# Shaping a minibinder against the ribonuclease VapC

The target is the ribonuclease VapC from Comamonadaceae, and the binder is a small helical protein of 72 residues. All the structures and outcomes here are computed predictions about the interface, not measurements.

Target sequence: MASPRRQSSHRPPGKDGHVVLVDTHIISELMRRNPDPKVMEWFGRTPSIAVSVVTVDEIVYELSRRAMQPLRQRFDEFLVNIQILDLDYRIARRAGELRGALAAHGIVRHPSDMHIAATAQVHALTLVTRNVREFENCGIPLLNPYGG

Starting binder: DKRQFYLLVKAAHILDLFQEARREGRVEEVFRSPENRGHPRELLSLYEELRRRGYRFSDEEERDIRAIERLL

This is the structural model for those sequences.
């Protein structure tokens, strides 16, 4: 019987099962002065996270609008150590399909939420979010670190 | 390092408050308030821990930290 080797020489984003996609609200929580202890415990136990470029847009917008340069610097340093997932053609097409299918059933969703959901689906990632109900119909695994 | 990130975020919030208060000319007023008067001592504690971990603050950050230290 061959001995299993746990270490692989290649770990692309989303293909090794260790990476989770984190939405904008979770990143905002981690950036608070006194973040929710459950979210901090979850973050401490989570080996790898990724974010969408949509989340980068939203966080940098808010920090820039509020002139919060020290926090902006912390976010920039945080980004160096995580995976940042682009909004490419496949993800944009899938996001349109998700949003359109939901709208056909009378469910209206924000485009940036569907971009994030499509990112999770295309990369086969669990989406970490407080707003589980916003994503329940998107066919992706969800985790709420607030314990809810 | 996730612990270091948390410490840096806490320090950054105090630095943001100082920079905002300085722009408004209200540093003493802001840092004497009950909700903020503990921040200078908290920042120095964070600074010592982050320096022990090897984090290097910028020259601007060092100047701001020393200005906040003088509020003690």
């Amino acid at each position: 019987m061959a001995s299993p080797r746990r270490q692989s020489s290649h770990r692309p984003p989303g293909k090794d099962g260790h990476v989770v996609l984190v939405d904008t609200h979770i990143i905002s929580e981690l950036m608070r002065r006194n973040p929710d202890p459950k979210v901090m415990e979850w973050f401490g136990r989570t080996p790898s996270i990724a974010v969408s470029v949509v989340t980068v847009d939203e966080i940098v917008y808010e920090l820039s609008r509020r002139a919060m340069q020290p926090l902006r610097q912390r976010f920039d340093e945080f980004l160096v150590n995580i995976q940042i997932l682009d909004l490419d053609y496949r993800i944009a097409r899938r996001a349109g399909e998700l949003r359109g299918a939901l709208a056909a059933h009378g469910i209206v969703r924000h485009p940036s939420d569907m971009h994030i959901a499509a990112t999770a689906q295309v990369h086969a990632l669990t989406l970490v979010t407080r707003n589980v109900r916003e994503f329940e119909n998107c066919g992706i695994p969800l985790l709420n670190p607030y314990g809810g | 390092d996730k612990r270091q990130f948390y410490l840096l975020v806490k320090a950054a919030h105090i630095l943001d408050l100082f920079q905002e208060a300085r722009r408004e000319g209200r540093v003493e007023e802001v840092f004497r308030s009950p909700e903020n008067r503990g921040h200078p001592r908290e920042l120095l504690s964070l600074y010592e821990e982050l320096r022990r971990r090897g984090y290097r603050f910028s020259d601007e950050e060092e100047r701001d930290i020393r200005a906040i230290e003088r509020l003690l």

The binder lies against VapC mainly through its first helix. Near the start of that helix, K2 hydrogen-bonds to the backbone of the target's F43 and T46, while F5, Y6 and V9 cover a hydrophobic patch that includes the target's M31, M40 and F78. In the middle, the binder's K10 and H13 hydrogen-bond to the target's stretch from M31 to N34. Further along, its A12, L15, D16 and Q19 gather around the target's P70.

Two target arginines draw in other parts of the binder: R33 meets H39, and R74 meets Y55 and E61. Each design below makes one mutation in the working design, meaning the best so far, and is compared with it.

## 1. L8→W

With L8→W, predicted affinity for the target drops sharply. In the starting design, L8 sits in the binder's first helix and rests against the target's R74. With tryptophan there, the complex has no reliable predicted arrangement, so there are no new contacts to read. Tryptophan can stack well on arginine, but this spot may lack room for its double ring. L8 stays.

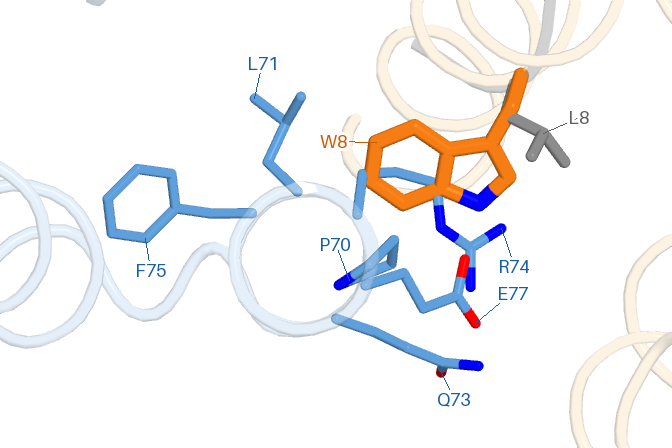
L8→W laid onto the earlier design's pose near the target's Q73, R74 and E77, with the old side chain in gray, the new one in orange and target residues in blue. Here and below, any dashes link polar atoms that lie close in one sampled model; the text counts only contacts that most of the models share.

## 2. A12→F

A12→F likely works strongly against complex formation. One helical turn past L8, the binder's A12 nestles among the target's P70, L71 and R74. The phenylalanine variant cannot be placed on the target with confidence. A methyl group that already reaches these residues suggests a close approach, which a ring would probably pry apart. The alanine remains.

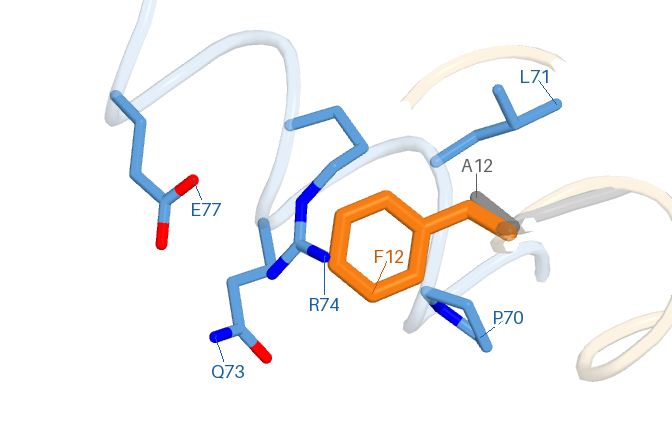
A12→F laid onto the earlier design's pose, beside the target's P70, L71 and R74.

## 3. Q19→F

Given Q19→F, the design is expected to fall far short of the working design in binding. The binder's Q19, late in the first helix, leans on the target's P70, and phenylalanine does the same. Aromatic rings often pair well with proline, but this one finds no further partner. The contacts do not explain so large a loss, and Q19 is kept.

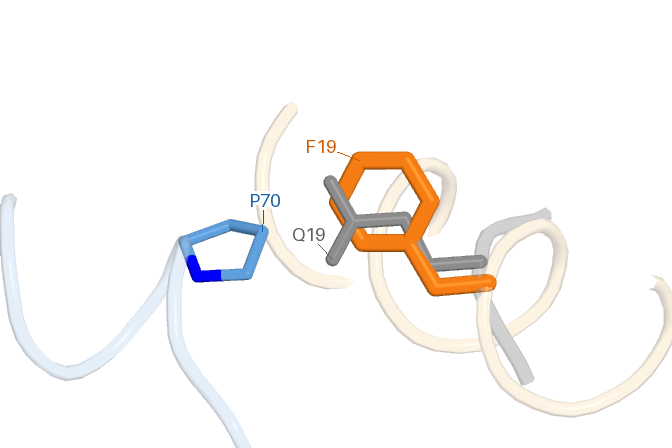
Q19→F next to the target's P70.

## 4. H39→L

For this binder, H39→L is predicted to be roughly neutral. H39, in the binder's third helix, hydrogen-bonds to the target's R33. Leucine has no polar side-chain atoms and only grazes that arginine. The hydrogen bond therefore seems to contribute little, perhaps because water can readily take its place. With nothing gained, the working design keeps H39.

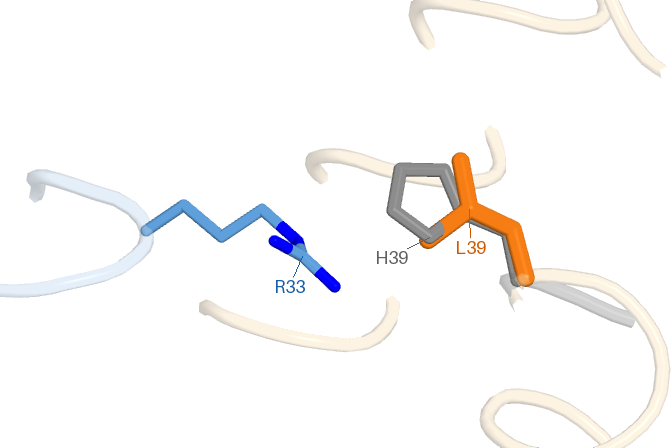
H39→L beside the target's R33.

## 5. S58→P

Following S58→P, the modelled complex is more stable. Position 58 lies in the loop before the binder's fourth helix, and neither serine nor proline holds a consistent contact with the target here.

The differences appear elsewhere. The backbone of the binder's L8 gains a hydrogen bond to the target's R74, while Y55 loses its bond to that arginine and F5 loses touch with the target's M31. Proline restricts the backbone, so it may steady the loop and adjust how the binder sits, though the contacts alone do not settle the cause. P58 joins the working design.

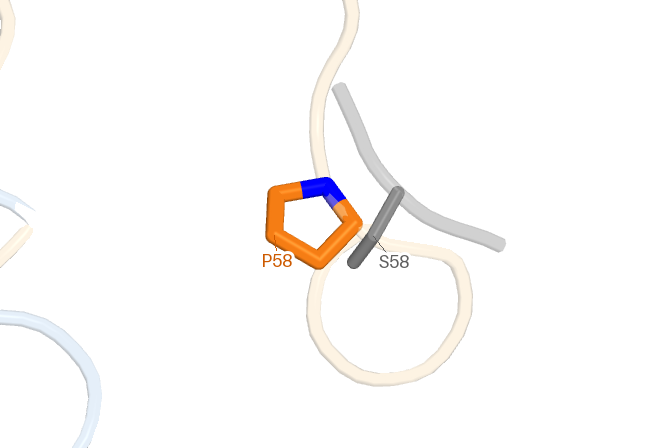
S58→P, with no target residue close enough to be drawn.

## 6. L15→W

As a result of L15→W, much of the predicted affinity is lost. Both leucine and tryptophan at this first-helix position lie against the target's P70, but the surroundings shift. The binder's F5 regains the target's M31, and Y55 regains its bond to the target's R74. Meanwhile, the binder's L8 backbone and A12 both let go of R74, and D16 loses a hydrogen bond to the backbone of the target's Q69. The larger ring may be nudging the helix out of its seat. L15 stays.

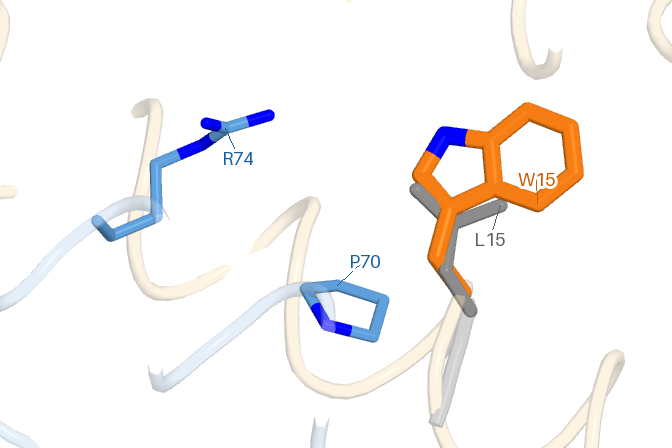
L15→W with the target's P70 and R74.

## 7. L8→Y

With L8→Y, computed affinity is much worse. Like leucine, tyrosine presses against the target's R74 and keeps the backbone hydrogen bond to it. The binder's Y55 even gains packing on that arginine, so no missing contact accounts for the result. Together with the tryptophan design, this suggests that position 8 accommodates bulky rings poorly. The tyrosine is dropped.

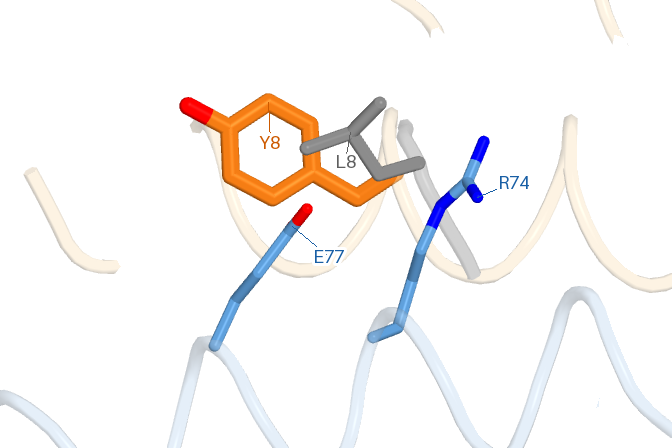
L8→Y near the target's R74 and E77.

## 8. D16→V

D16→V likely favors complex formation. In the working design, the binder's D16 touches the target's M68 and P70 and hydrogen-bonds to the backbone of Q69 and L71. Valine gives up those bonds but packs against M68, P70 and L71 together. The binder's V9 also picks up contact with the target's R74.

Methionine, proline and leucine make a greasy surface, and covering it with aspartate means partly stripping water from a charge. Valine avoids that cost, which plausibly outweighs the lost hydrogen bonds. V16 is carried forward alongside P58.

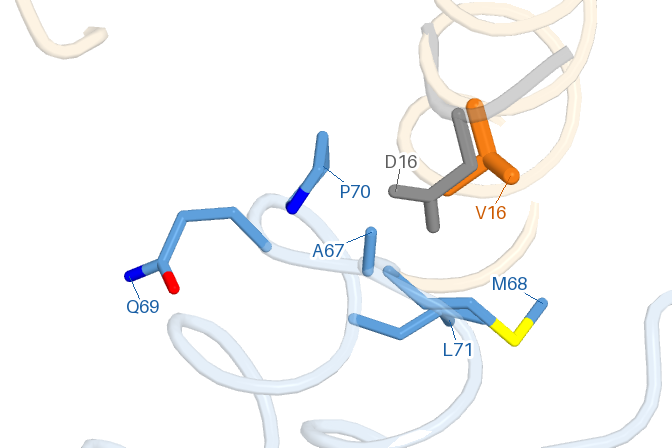
D16→V beside the target's stretch from A67 to L71.

## 9. L8→A

Given L8→A, the design is expected to bind better than the working design. Alanine retains both the packing against the target's R74 and the backbone hydrogen bond, and the binder's Y55 recovers its own bond to that arginine.

Leucine's extra carbons thus appear unnecessary. With tryptophan and tyrosine faring far worse and alanine better, the simplest reading is that R74 needs room to settle among its binder partners. Alanine's strong preference for helices may help too. A8 enters the working design.

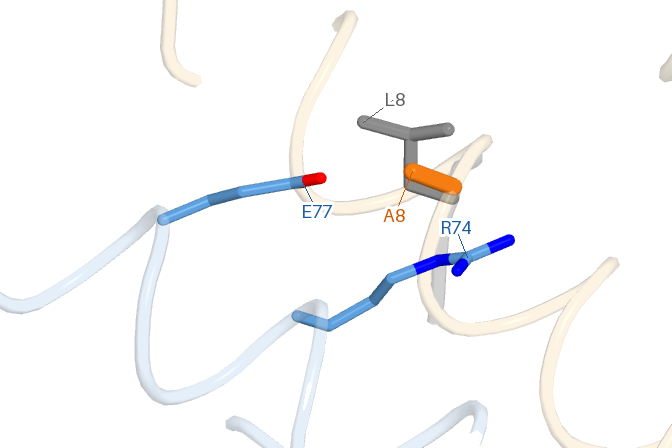
L8→A near the target's R74 and E77.

## 10. I14→A

For this binder, I14→A is predicted to hinder binding severely. I14, in the first helix, only brushes the target's R33. Alanine has no lasting contact with the target, and the binder's H39 now packs against R33. Such small changes hardly explain the loss. Isoleucine may instead support the binder's own fold, holding the first helix in position. I14 is retained.

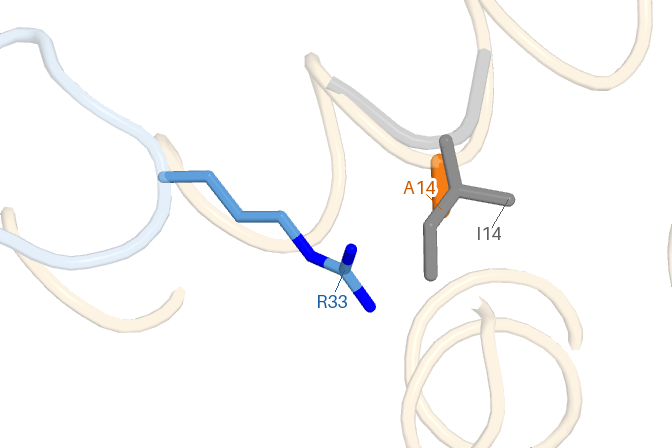
I14→A with the target's R33.

## 11. V9→W

Following V9→W, the predicted complex is far less stable. The binder's V9 fits against the target's M31 and R74. Tryptophan keeps both and also reaches the target's L71 and F75, but its neighbors pay: the binder's F5 loses M31 and R74, and A8 no longer packs on R74. The ring seems to act as a wedge, making contacts of its own while displacing the helix around it. V9 stays.

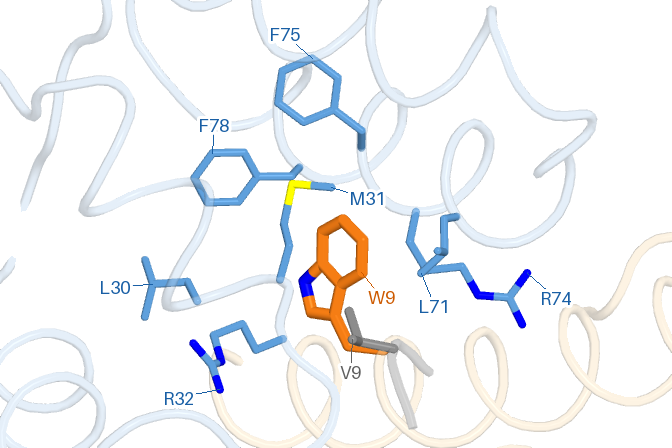
V9→W among the target's M31, L71, R74, F75 and F78.

## 12. A12→E

As a result of A12→E, expected affinity falls steeply. The binder's A12 still sits against the target's P70, L71 and R74. Glutamate could in principle pair with the arginine, but the prediction yields no dependable binding position. Since phenylalanine had the same effect, size is the likely common problem, and burying a charge beside proline and leucine may add to it. A12 is kept.

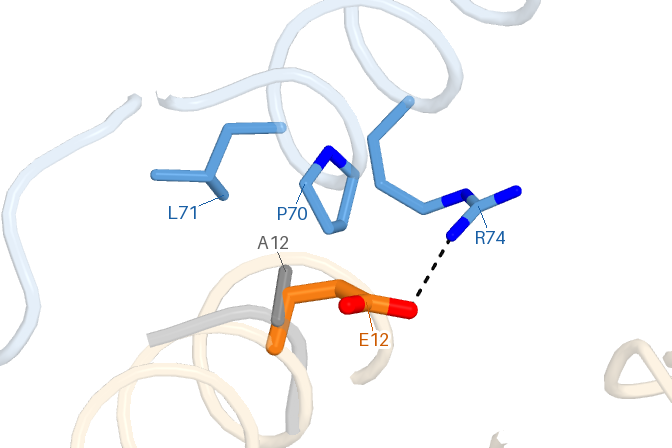
A12→E beside the target's P70, L71 and R74.

## 13. V16→K

With V16→K, predicted affinity worsens greatly. Lysine still reaches the target's M68 and P70 but loses valine's contact with L71. Farther away, the binder's F5 gains contact with the target's F43. Valine has now come out ahead of both an acidic and a basic residue at position 16, which suggests that this patch prefers a compact nonpolar group to either charge. V16 remains.

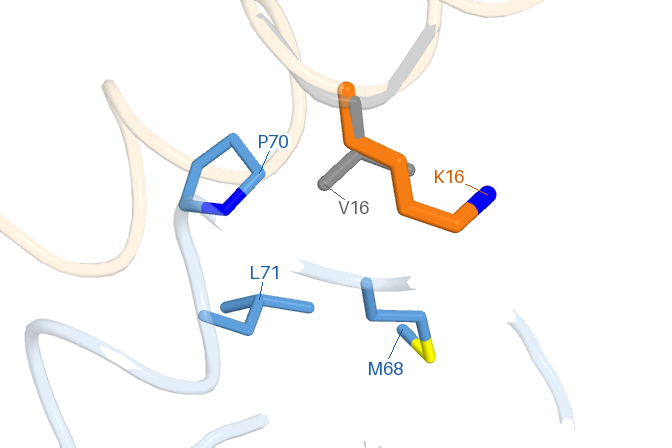
V16→K against the target's M68, P70 and L71.

## 14. E42→Q

E42→Q likely leaves complex formation about where it was. In the working design, E42 in the binder's third helix forms a salt bridge with the target's R33. Glutamine has a similar shape without the charge and makes no persistent contact with the target. As with the nearby H39, this link to R33 appears dispensable. The working design is unchanged.

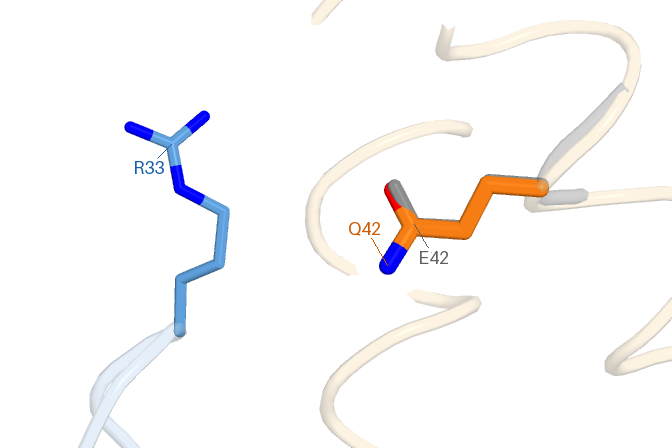
E42→Q near the target's R33.

## 15. E42→D

Given E42→D, the design is expected to bind about as well as the working design. Aspartate is one carbon shorter than glutamate yet preserves the salt bridge to the target's R33, perhaps because the flexible arginine can adjust. Keeping the bridge and removing it give similar results, so position 42 seems to offer little leverage. E42 stays.

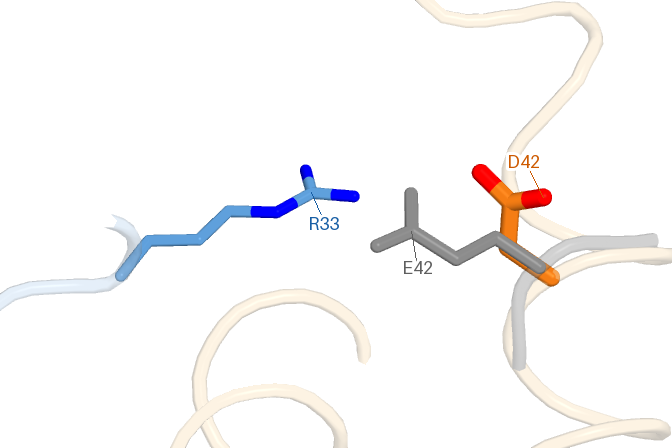
E42→D near the target's R33.

## 16. E61→R

For this binder, E61→R is predicted to hurt binding badly. E61, in the binder's fourth helix, forms a salt bridge with the target's R74. The new arginine instead lies against the target's P70 and hydrogen-bonds to Q73, which also gains a bond from the binder's E60.

Meanwhile, the binder's F5 and V9 lose their packing on R74, and A8 loses its backbone hydrogen bond to it. Reversing the charge probably repels R74 and disturbs the network built around it. E61 is retained.

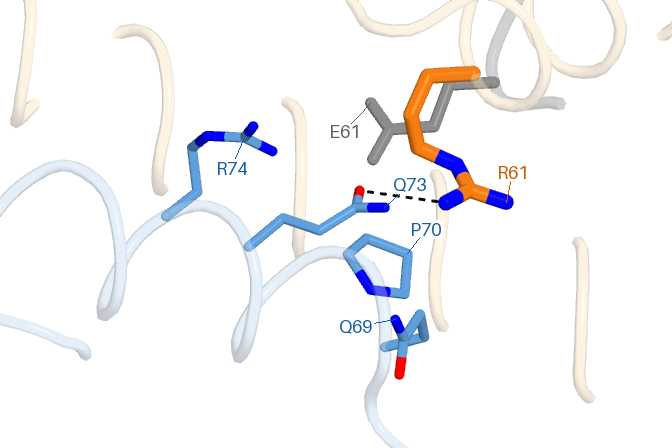
E61→R near the target's P70, Q73 and R74.

## 17. H13→P

Following H13→P, the modelled complex is much less stable. The binder's H13 hydrogen-bonds to the backbone of the target's M31 and R33 and packs against R32, R33 and L71. Proline keeps only a faint touch on L71. The binder's V16, H39 and Y55 also lose their links to the target's L71, R33 and R74, respectively.

Proline removes histidine's polar ring and lacks the backbone NH that a helix needs midway along its length. Lost contacts and a distorted helix could both contribute, and this design cannot separate them. H13 stays.

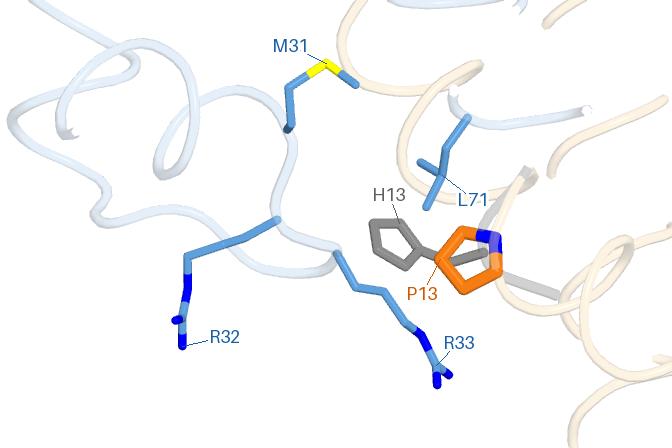
H13→P beside the target's M31, R32, R33 and L71.

## The final design

The best design overall is design 9, which combines S58→P, D16→V and L8→A. It is predicted to bind far better than the starting design, and its interface is modelled with confidence. In this complex, the binder's P58 also rests against the target's Q73.

Final binder: DKRQFYLAVKAAHILVLFQEARREGRVEEVFRSPENRGHPRELLSLYEELRRRGYRFPDEEERDIRAIERLL

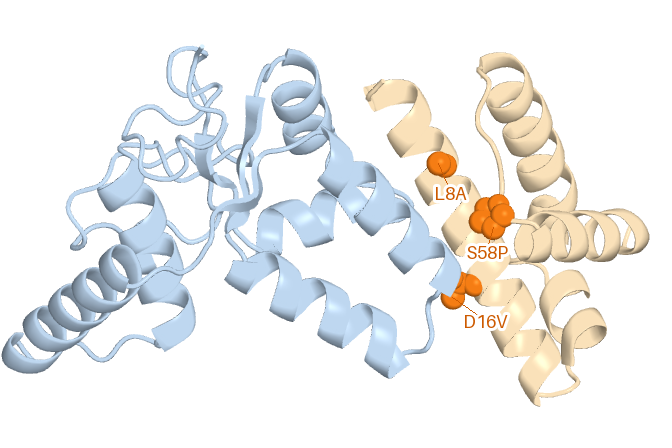
The whole final complex, with the target in pale blue, the binder in pale orange and the side chains that differ from the start as orange spheres.

## What VapC wants from a binder

The predictions favor a closely seated first helix with small side chains where it meets the target: alanine at binder positions 8 and 12, and valine at 9. They also favor a compact nonpolar residue at 16, covering the target's M68, P70 and L71. Around this core, the binder's F5 and Y6 supply hydrophobic packing and K2 and K10 bond to the target's backbone, although none of these four was varied.

Two polar features look worth preserving. The binder's H13 reaches the backbone of the target's M31 and R33, and its acidic E61 joins Y55 and the A8 backbone in holding the target's R74. The predictions also favor proline in the loop at 58 and isoleucine over alanine at 14, possibly for the sake of the binder's own shape. Positions 39 and 42, facing the target's R33, tolerate the substitutions tried.

The changes to avoid, going by these predictions, are larger aromatic side chains at binder positions 8, 9, 12, 15 and 19, charges at 12 and 16, a positive charge at 61, and proline in the helix at 13.